Q: The target is an oxidoreductase from an unclassified Streptomyces.

Target sequence: MSTARPAMSPEKRGTTMLELPTPRLLSDDQRDGRACPWCADPVTEDTGIDLGVRPGPLGTPIHPWACQPCVHRVAVERYGRHPRYCQRCERAPDRCEARRTLGRLVEETR

Starting minibinder sequence: SAAEYYEELRRLFENQEGSGDELFELLRAIAERLRAGERLSPERLERLKRLVELFRAQYGDFYDFEVYEAILAQ

Backbone model:
């Protein structure tokens, strides 16, 4: 009997929108999801937040995971900058999925 | 020109340089030039569209989707 159920992907959660430091400067632990890419503190699947699979150096994919405090800080920053790049936020803010997604991420990582 | 903006975008993207904001500003500039009637060679346009798809896959709706659509409709 399968216990599989849909999981919220990094894309739906919005963590793929969070920009990493330059990938070639990340350590192996940061690229593999064992240390936060921003602060380098150790993370595990229990303590970390999945940032999604991304292209890495020489085309080798990386799978970073970050600590909750860094995700919160970066999500707050992206939330504040988003209107600079999104006409929907000015004209129809209720229809902006990116704004809602970032706002949920900010709240869930507080 | 559109070609010059495209070559800078390609260089930054391939070298994993530039922030998302810098890359998006180049995309916006290219879209504006194409709307104004500038053309890119078919080869550059095809590569540009692939870059747009990769950029969109990461940043999605954080940046204005109309810029992506304007380029992809070329």

A: All structures and binding effects discussed here are predicted, not measured.

Q: What does Tyr63→Gly do to the binder?

A: It is predicted to impair binding severely. In the starting design, this loop tyrosine hydrogen-bonds to target Arg78 and rests against target Tyr85. With glycine, the binder has no reliable placement, probably because both side-chain contacts go and the loop loosens.

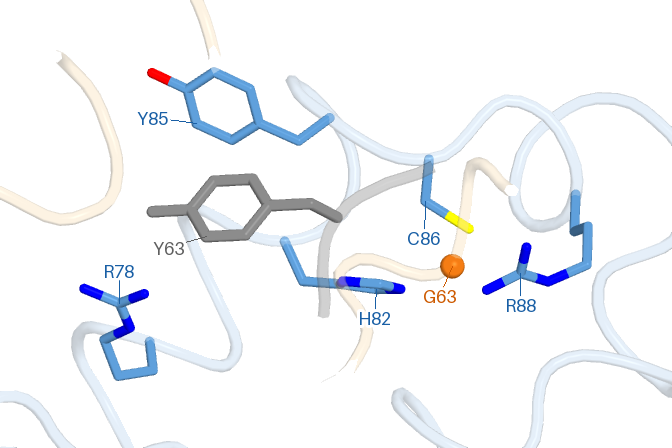
Tyr63→Gly overlaid on the earlier pose, with the old side chain gray, the new residue orange and target residues, including Arg78 and Tyr85, blue. Throughout, dashed lines are the polar contacts of just the one model drawn; the discussion ignores those that don't recur across predictions.

Q: And Tyr63→Trp + Asp64→Thr?

A: The pair comes out far behind in the prediction. It alters both that tyrosine and its neighbor, whose backbone bonds to the backbone of target Tyr85. No dependable complex emerges, and either substitution could be responsible.

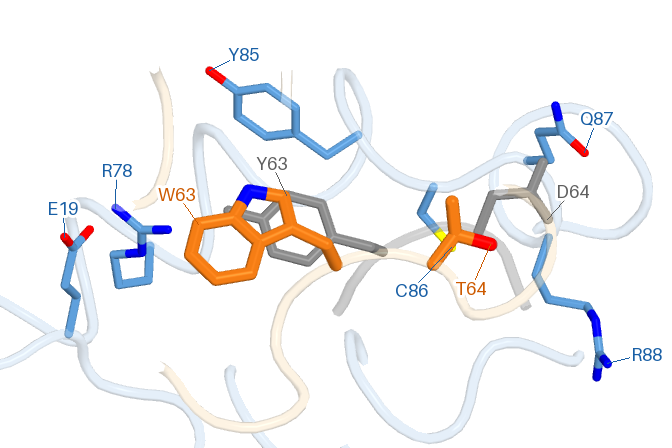
Tyr63→Trp + Asp64→Thr near target Arg78, Tyr85 and Gln87.

Q: How does Phe62→Trp fare?

A: It is predicted to diminish binding. The loop phenylalanine nestles among target Met17, Arg78, Arg81, His82 and Leu102. Tryptophan keeps the backbone bond to His82, but its side chain meets target Thr16, Met17 and Leu18, suggesting it is too large for the original pocket.

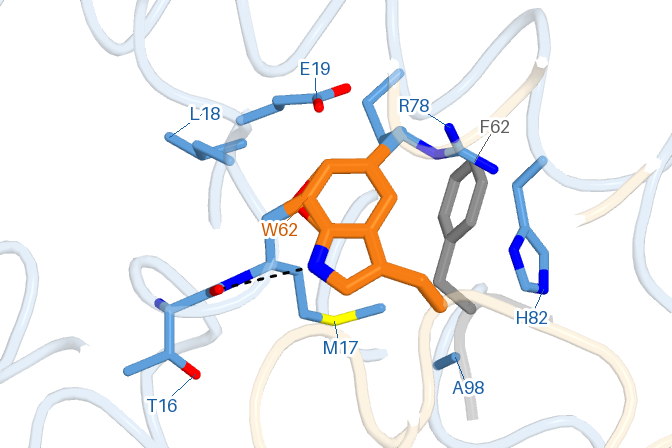
Phe62→Trp with target Thr16, Met17, Leu18 and His82.

Q: What about Gln16→Glu + Phe62→Trp?

A: This design also ranks worse. Binder loop residue 16 trades a hydrogen bond to the target's Gly56 backbone for a salt bridge with target Arg24. The tryptophan again loses contact with target Arg81 and Leu102, and the new charge pair apparently cannot compensate.

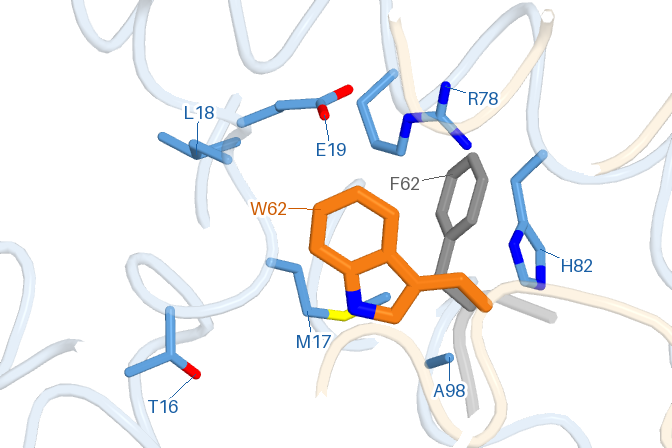
Phe62→Trp with target Met17, Leu18, Glu19 and Arg78.

Q: And Phe62→Tyr?

A: It is predicted to improve binding, and this design becomes the incumbent, the base for further substitutions. The ring stays against target Met17, Arg78, His82 and Leu102, while adding hydrogen bonds to Arg78 and to the backbones of Arg78 and His82. The hydroxyl seems to satisfy polar groups without displacing the ring.

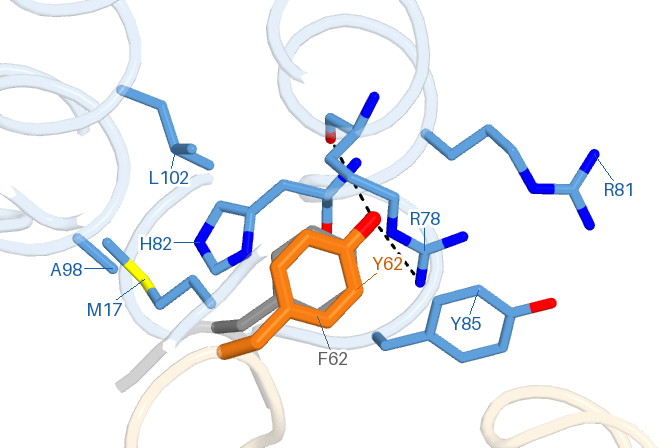
Phe62→Tyr among target Met17, Arg78, His82 and Leu102.

Q: What happens with Tyr62→Phe + Asp64→Glu?

A: Together they are predicted to be harmless, and the incumbent stays. The hydroxyl's bonds disappear, while binder Glu64 keeps the backbone bond to target Tyr85 and lies against target Gln87. Gains elsewhere, including a salt bridge from binder Glu66 to target Arg88, may offset the loss.

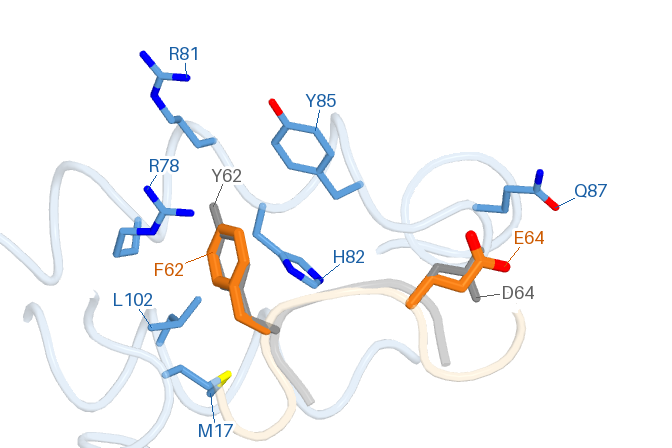
Tyr62→Phe + Asp64→Glu near target Arg78, His82, Tyr85 and Gln87.

Q: What does Asp61→Asn do?

A: It ranks about level and is not kept. The loop aspartate only grazes target Met17 and Ala98. Asparagine settles against Ala98 and its backbone bonds to target Arg88, but binder Asp64 and Phe65 give up contacts nearby, perhaps an even trade.

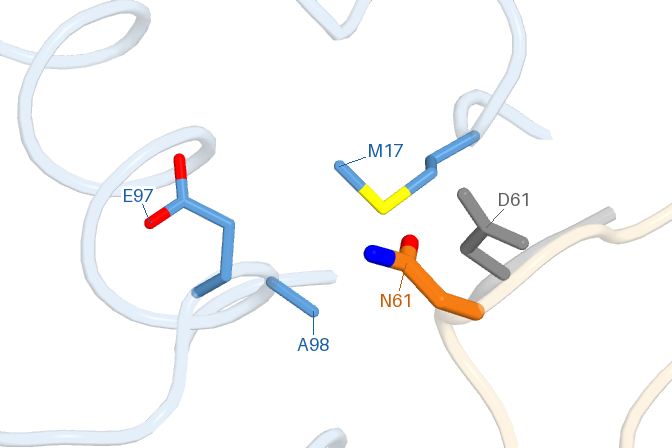
Asp61→Asn beside target Met17, Glu97 and Ala98.

Q: How about Tyr62→Gln?

A: That is predicted to be harmful. Glutamine retains contact with target Met17 and the backbone bond to target His82, but loses the ring's other packing and the hydroxyl's bonds. Polarity alone apparently cannot replace an aromatic ring here.

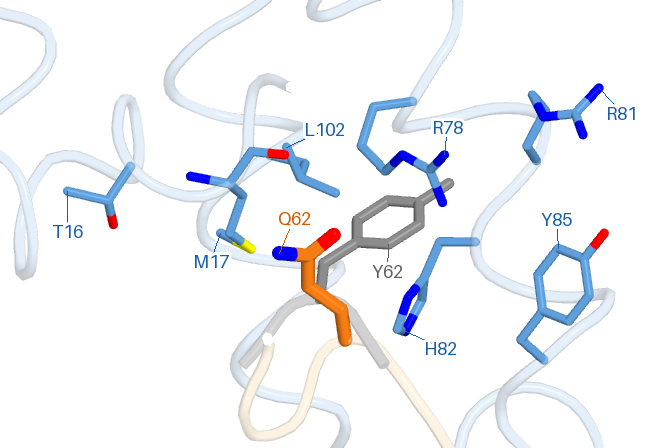
Tyr62→Gln among target Met17, Arg78, His82 and Leu102.

Q: And Phe24→Gln + Tyr62→Leu?

A: This design ranks far worse, with no trustworthy docking arrangement. Binder Phe24, in the second helix, normally leans on target Tyr85, so aromatic contacts are removed there and at position 62 together. Their separate costs are unknown.

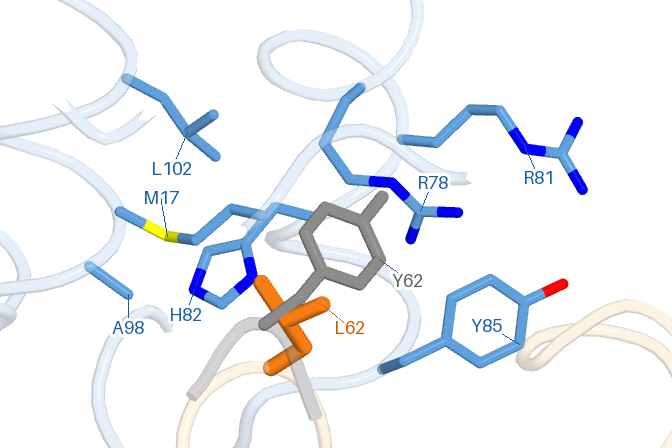
Tyr62→Leu with target Met17, Arg78, His82 and Leu102.

Q: What comes of Arg50→Glu + Tyr59→His?

A: The pair is predicted to boost binding and joins Tyr62 in the new incumbent. Both sit in the binder's third helix, where residue 50 makes no lasting target contact in either form. Tyr59 hydrogen-bonds to target Glu19, whereas histidine rests against Glu19 and bonds to target Arg78, which loses one of its bonds to binder Tyr62. Binder Gln16 and Leu54 also gain contacts with target Pro57 and Pro55, respectively. Histidine looks the likelier contributor, but this design cannot separate the two.

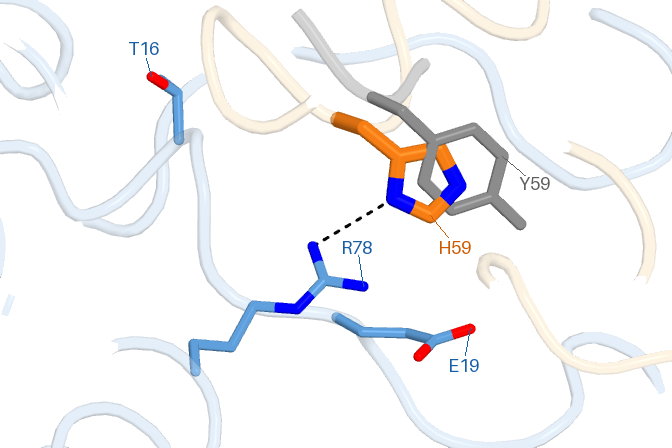
Tyr59→His beside target Thr16, Glu19 and Arg78.

Q: What about Asp21→Trp + Arg28→His?

A: They are predicted to diminish binding sharply. In the binder's second helix, Asp21 forms a salt bridge with target Arg81 and a hydrogen bond with target Tyr85, while Arg28 bonds to the target's Arg84 backbone. The variant cannot be placed with confidence. Swapping a small acid for a bulky ring is a plausible cause, though not an isolated one.

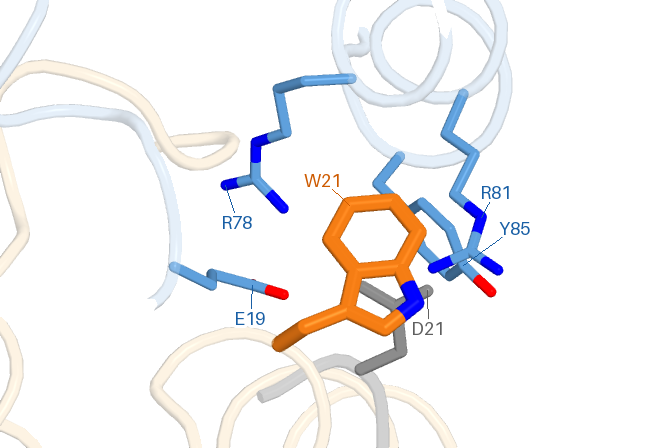
Asp21→Trp near target Arg78, Arg81 and Tyr85.

Q: And Gly20→His + Gly60→Thr?

A: The prediction puts this design far behind and finds no convincing complex. Both glycines bond through their backbones, binder Gly20 to target Glu19 and binder Gly60 to target Thr16. Side chains may obstruct such close approaches, at either position or both.

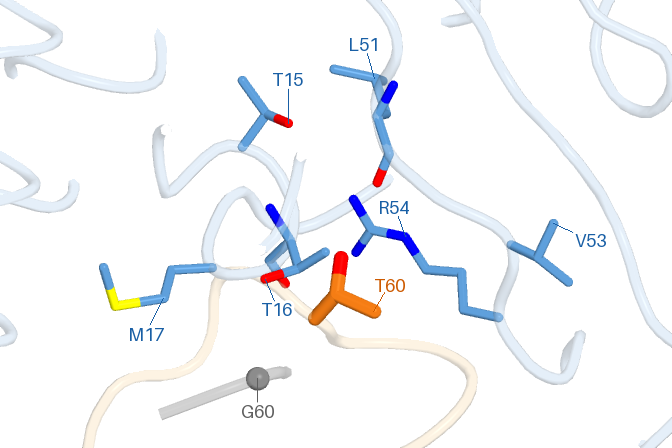
Gly60→Thr overlaid on the earlier pose, near target Thr15, Thr16 and Met17.

Q: How does Arg28→Ile + Asp61→Asn compare?

A: It ranks about the same, so the incumbent stands. Isoleucine gives up the bond to the target's Arg84 backbone, and binder residue 61 stays at the fringe of the interface. That arginine bond appears dispensable.

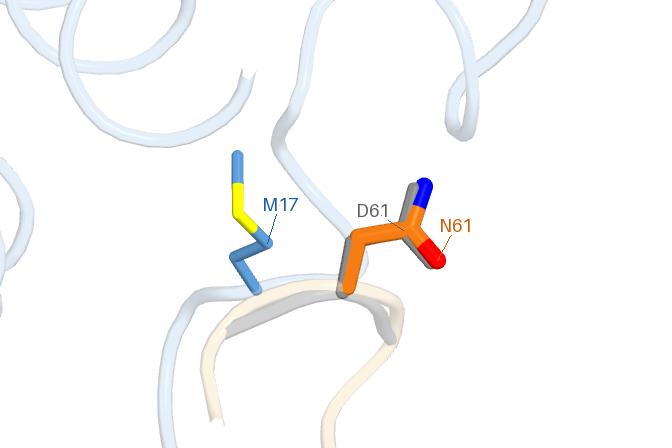
Asp61→Asn beside target Met17.

Q: What does Asp21→Tyr do?

A: It is predicted to impair binding greatly. Tyrosine lies against target Arg81 and Tyr85 and hydrogen-bonds to target Glu77, but the Arg81 salt bridge and the Tyr85 hydrogen bond vanish. Binder His59 also lets go of target Arg78. This arginine-rich patch seems to need a compact negative charge more than extra surface.

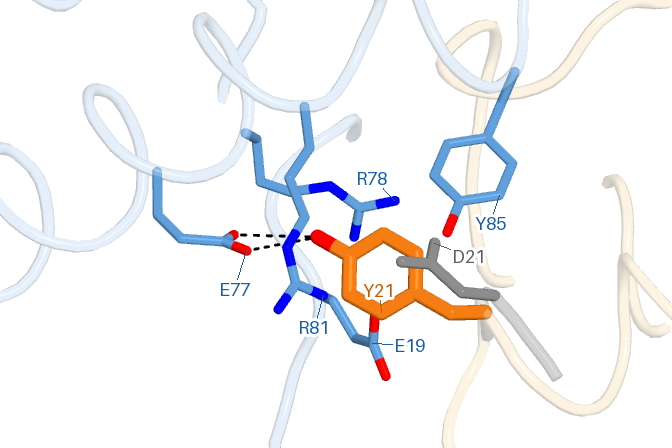
Asp21→Tyr with target Glu77, Arg81 and Tyr85.

Q: And Asp64→Ile?

A: It ranks far worse, leaving the binder's position uncertain. The incumbent's aspartate bonds through its backbone to target Tyr85 and through its side chain to the target's Gln87 backbone. Glutamate is tolerated in one paired design and threonine appears in another that falls far behind, so lost charge or branching near the backbone may be the trouble.

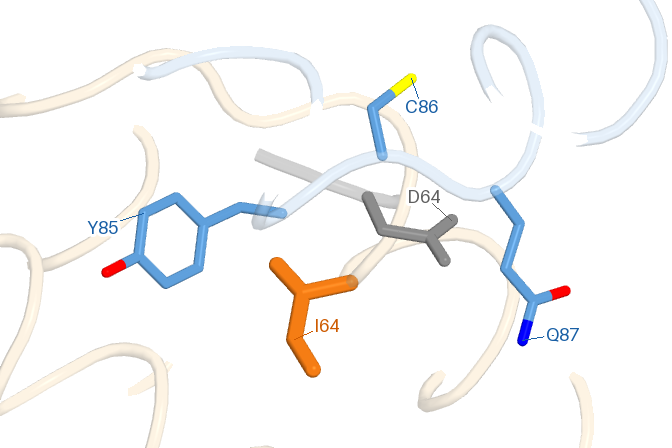
Asp64→Ile overlaid on the earlier pose, beside target Tyr85, Cys86 and Gln87.

Q: What happens with Asp21→Glu + Glu66→Phe?

A: The combination is predicted to be harmful. Binder Glu21 preserves the contacts with target Arg81 and Tyr85. In the fourth helix, Phe66 forfeits a salt bridge with target Arg91 and only brushes target Gln87. Binder His59 and Tyr63 also lose their bonds to target Arg78. Either the missing bridge or the longer acid could account for the result.

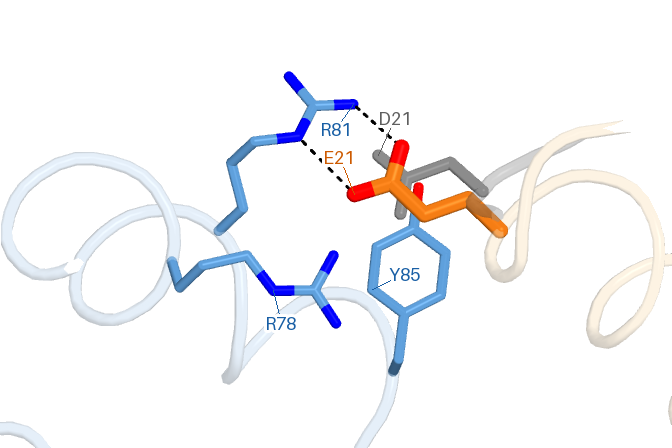
Asp21→Glu near target Arg78, Arg81 and Tyr85.

Q: How about Asp61→Glu?

A: It is predicted to be harmless, but offers no gain and is not carried forward. Either acid merely skims target Met17 and Ala98, which fits this position's tolerance of asparagine.

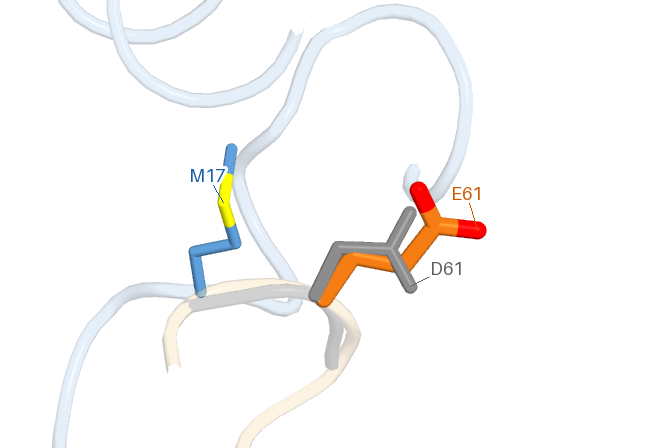
Asp61→Glu beside target Met17.

Q: And His59→Tyr?

A: The reversal comes out behind in the prediction. Tyrosine regains its hydrogen bond to target Glu19 but lacks histidine's bond to target Arg78, and binder Leu54 and Ala57 lose contact with target Pro55. Because binder Glu50 remains, this isolates histidine as helpful, possibly because the smaller ring lets the third helix sit more snugly.

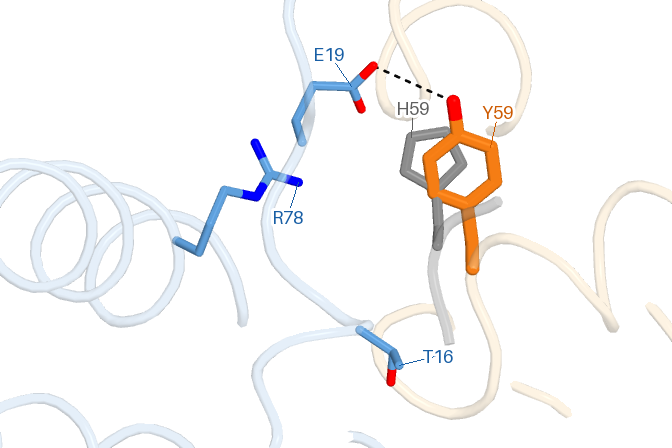
His59→Tyr with target Thr16, Glu19 and Arg78.

Q: What does Leu54→Pro do?

A: Predicted binding is essentially unchanged, and the incumbent stays. Leucine's contact with target Pro55 disappears, while binder Asp21 gains a salt bridge with target Arg78. Proline usually strains a helix, and the contacts do not clearly explain why it is tolerated here.

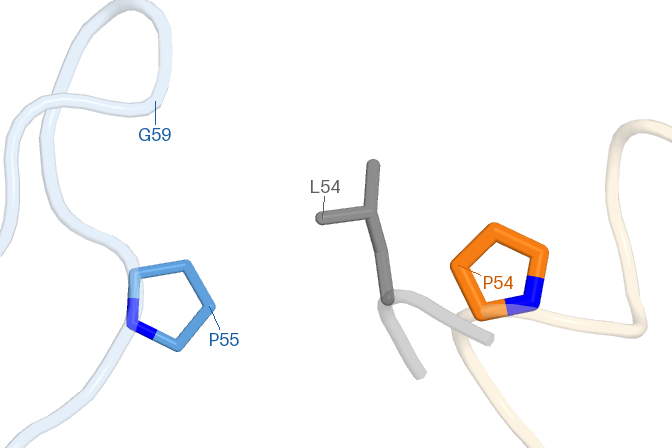
Leu54→Pro near target Pro55 and Gly59.

Q: Which design is best overall?

A: The one carrying Arg50→Glu + Tyr59→His + Phe62→Tyr. It ranks far better than the start, and its interface is predicted with confidence.

Final sequence: SAAEYYEELRRLFENQEGSGDELFELLRAIAERLRAGERLSPERLERLKELVELFRAQHGDYYDFEVYEAILAQ

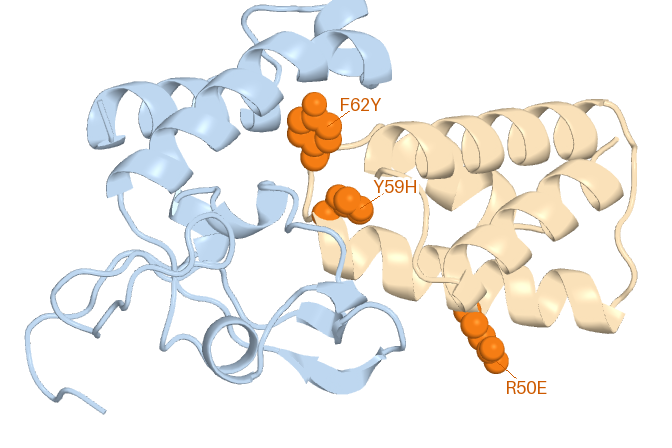
The final complex, with the target pale blue, the binder pale orange and the side chains of Arg50→Glu + Tyr59→His + Phe62→Tyr as orange spheres.

Q: What does this target want from a binder?

A: The predictions favor aromatic rings and acids gathered around the target's helical Arg78, Arg81, His82 and Tyr85. In the binder's loop, position 62 does best with tyrosine, which both fills the pocket and hydrogen-bonds. Phenylalanine is serviceable there, while tryptophan and glutamine fall behind. Alongside it, the predictions favor Tyr63, an acid at 64, and histidine over tyrosine at 59. The second helix is best served by Asp21 facing target Arg81.

Binder Gly20, Phe24, Gly60 and Glu66 look worth keeping, although that evidence comes only from paired substitutions. Positions 28, 54 and 61 tolerate some change, and Glu50 has no demonstrated benefit of its own. The changes to avoid most are a bulky ring at 21, removing the side chain at 63, and a branched hydrophobic residue at 64.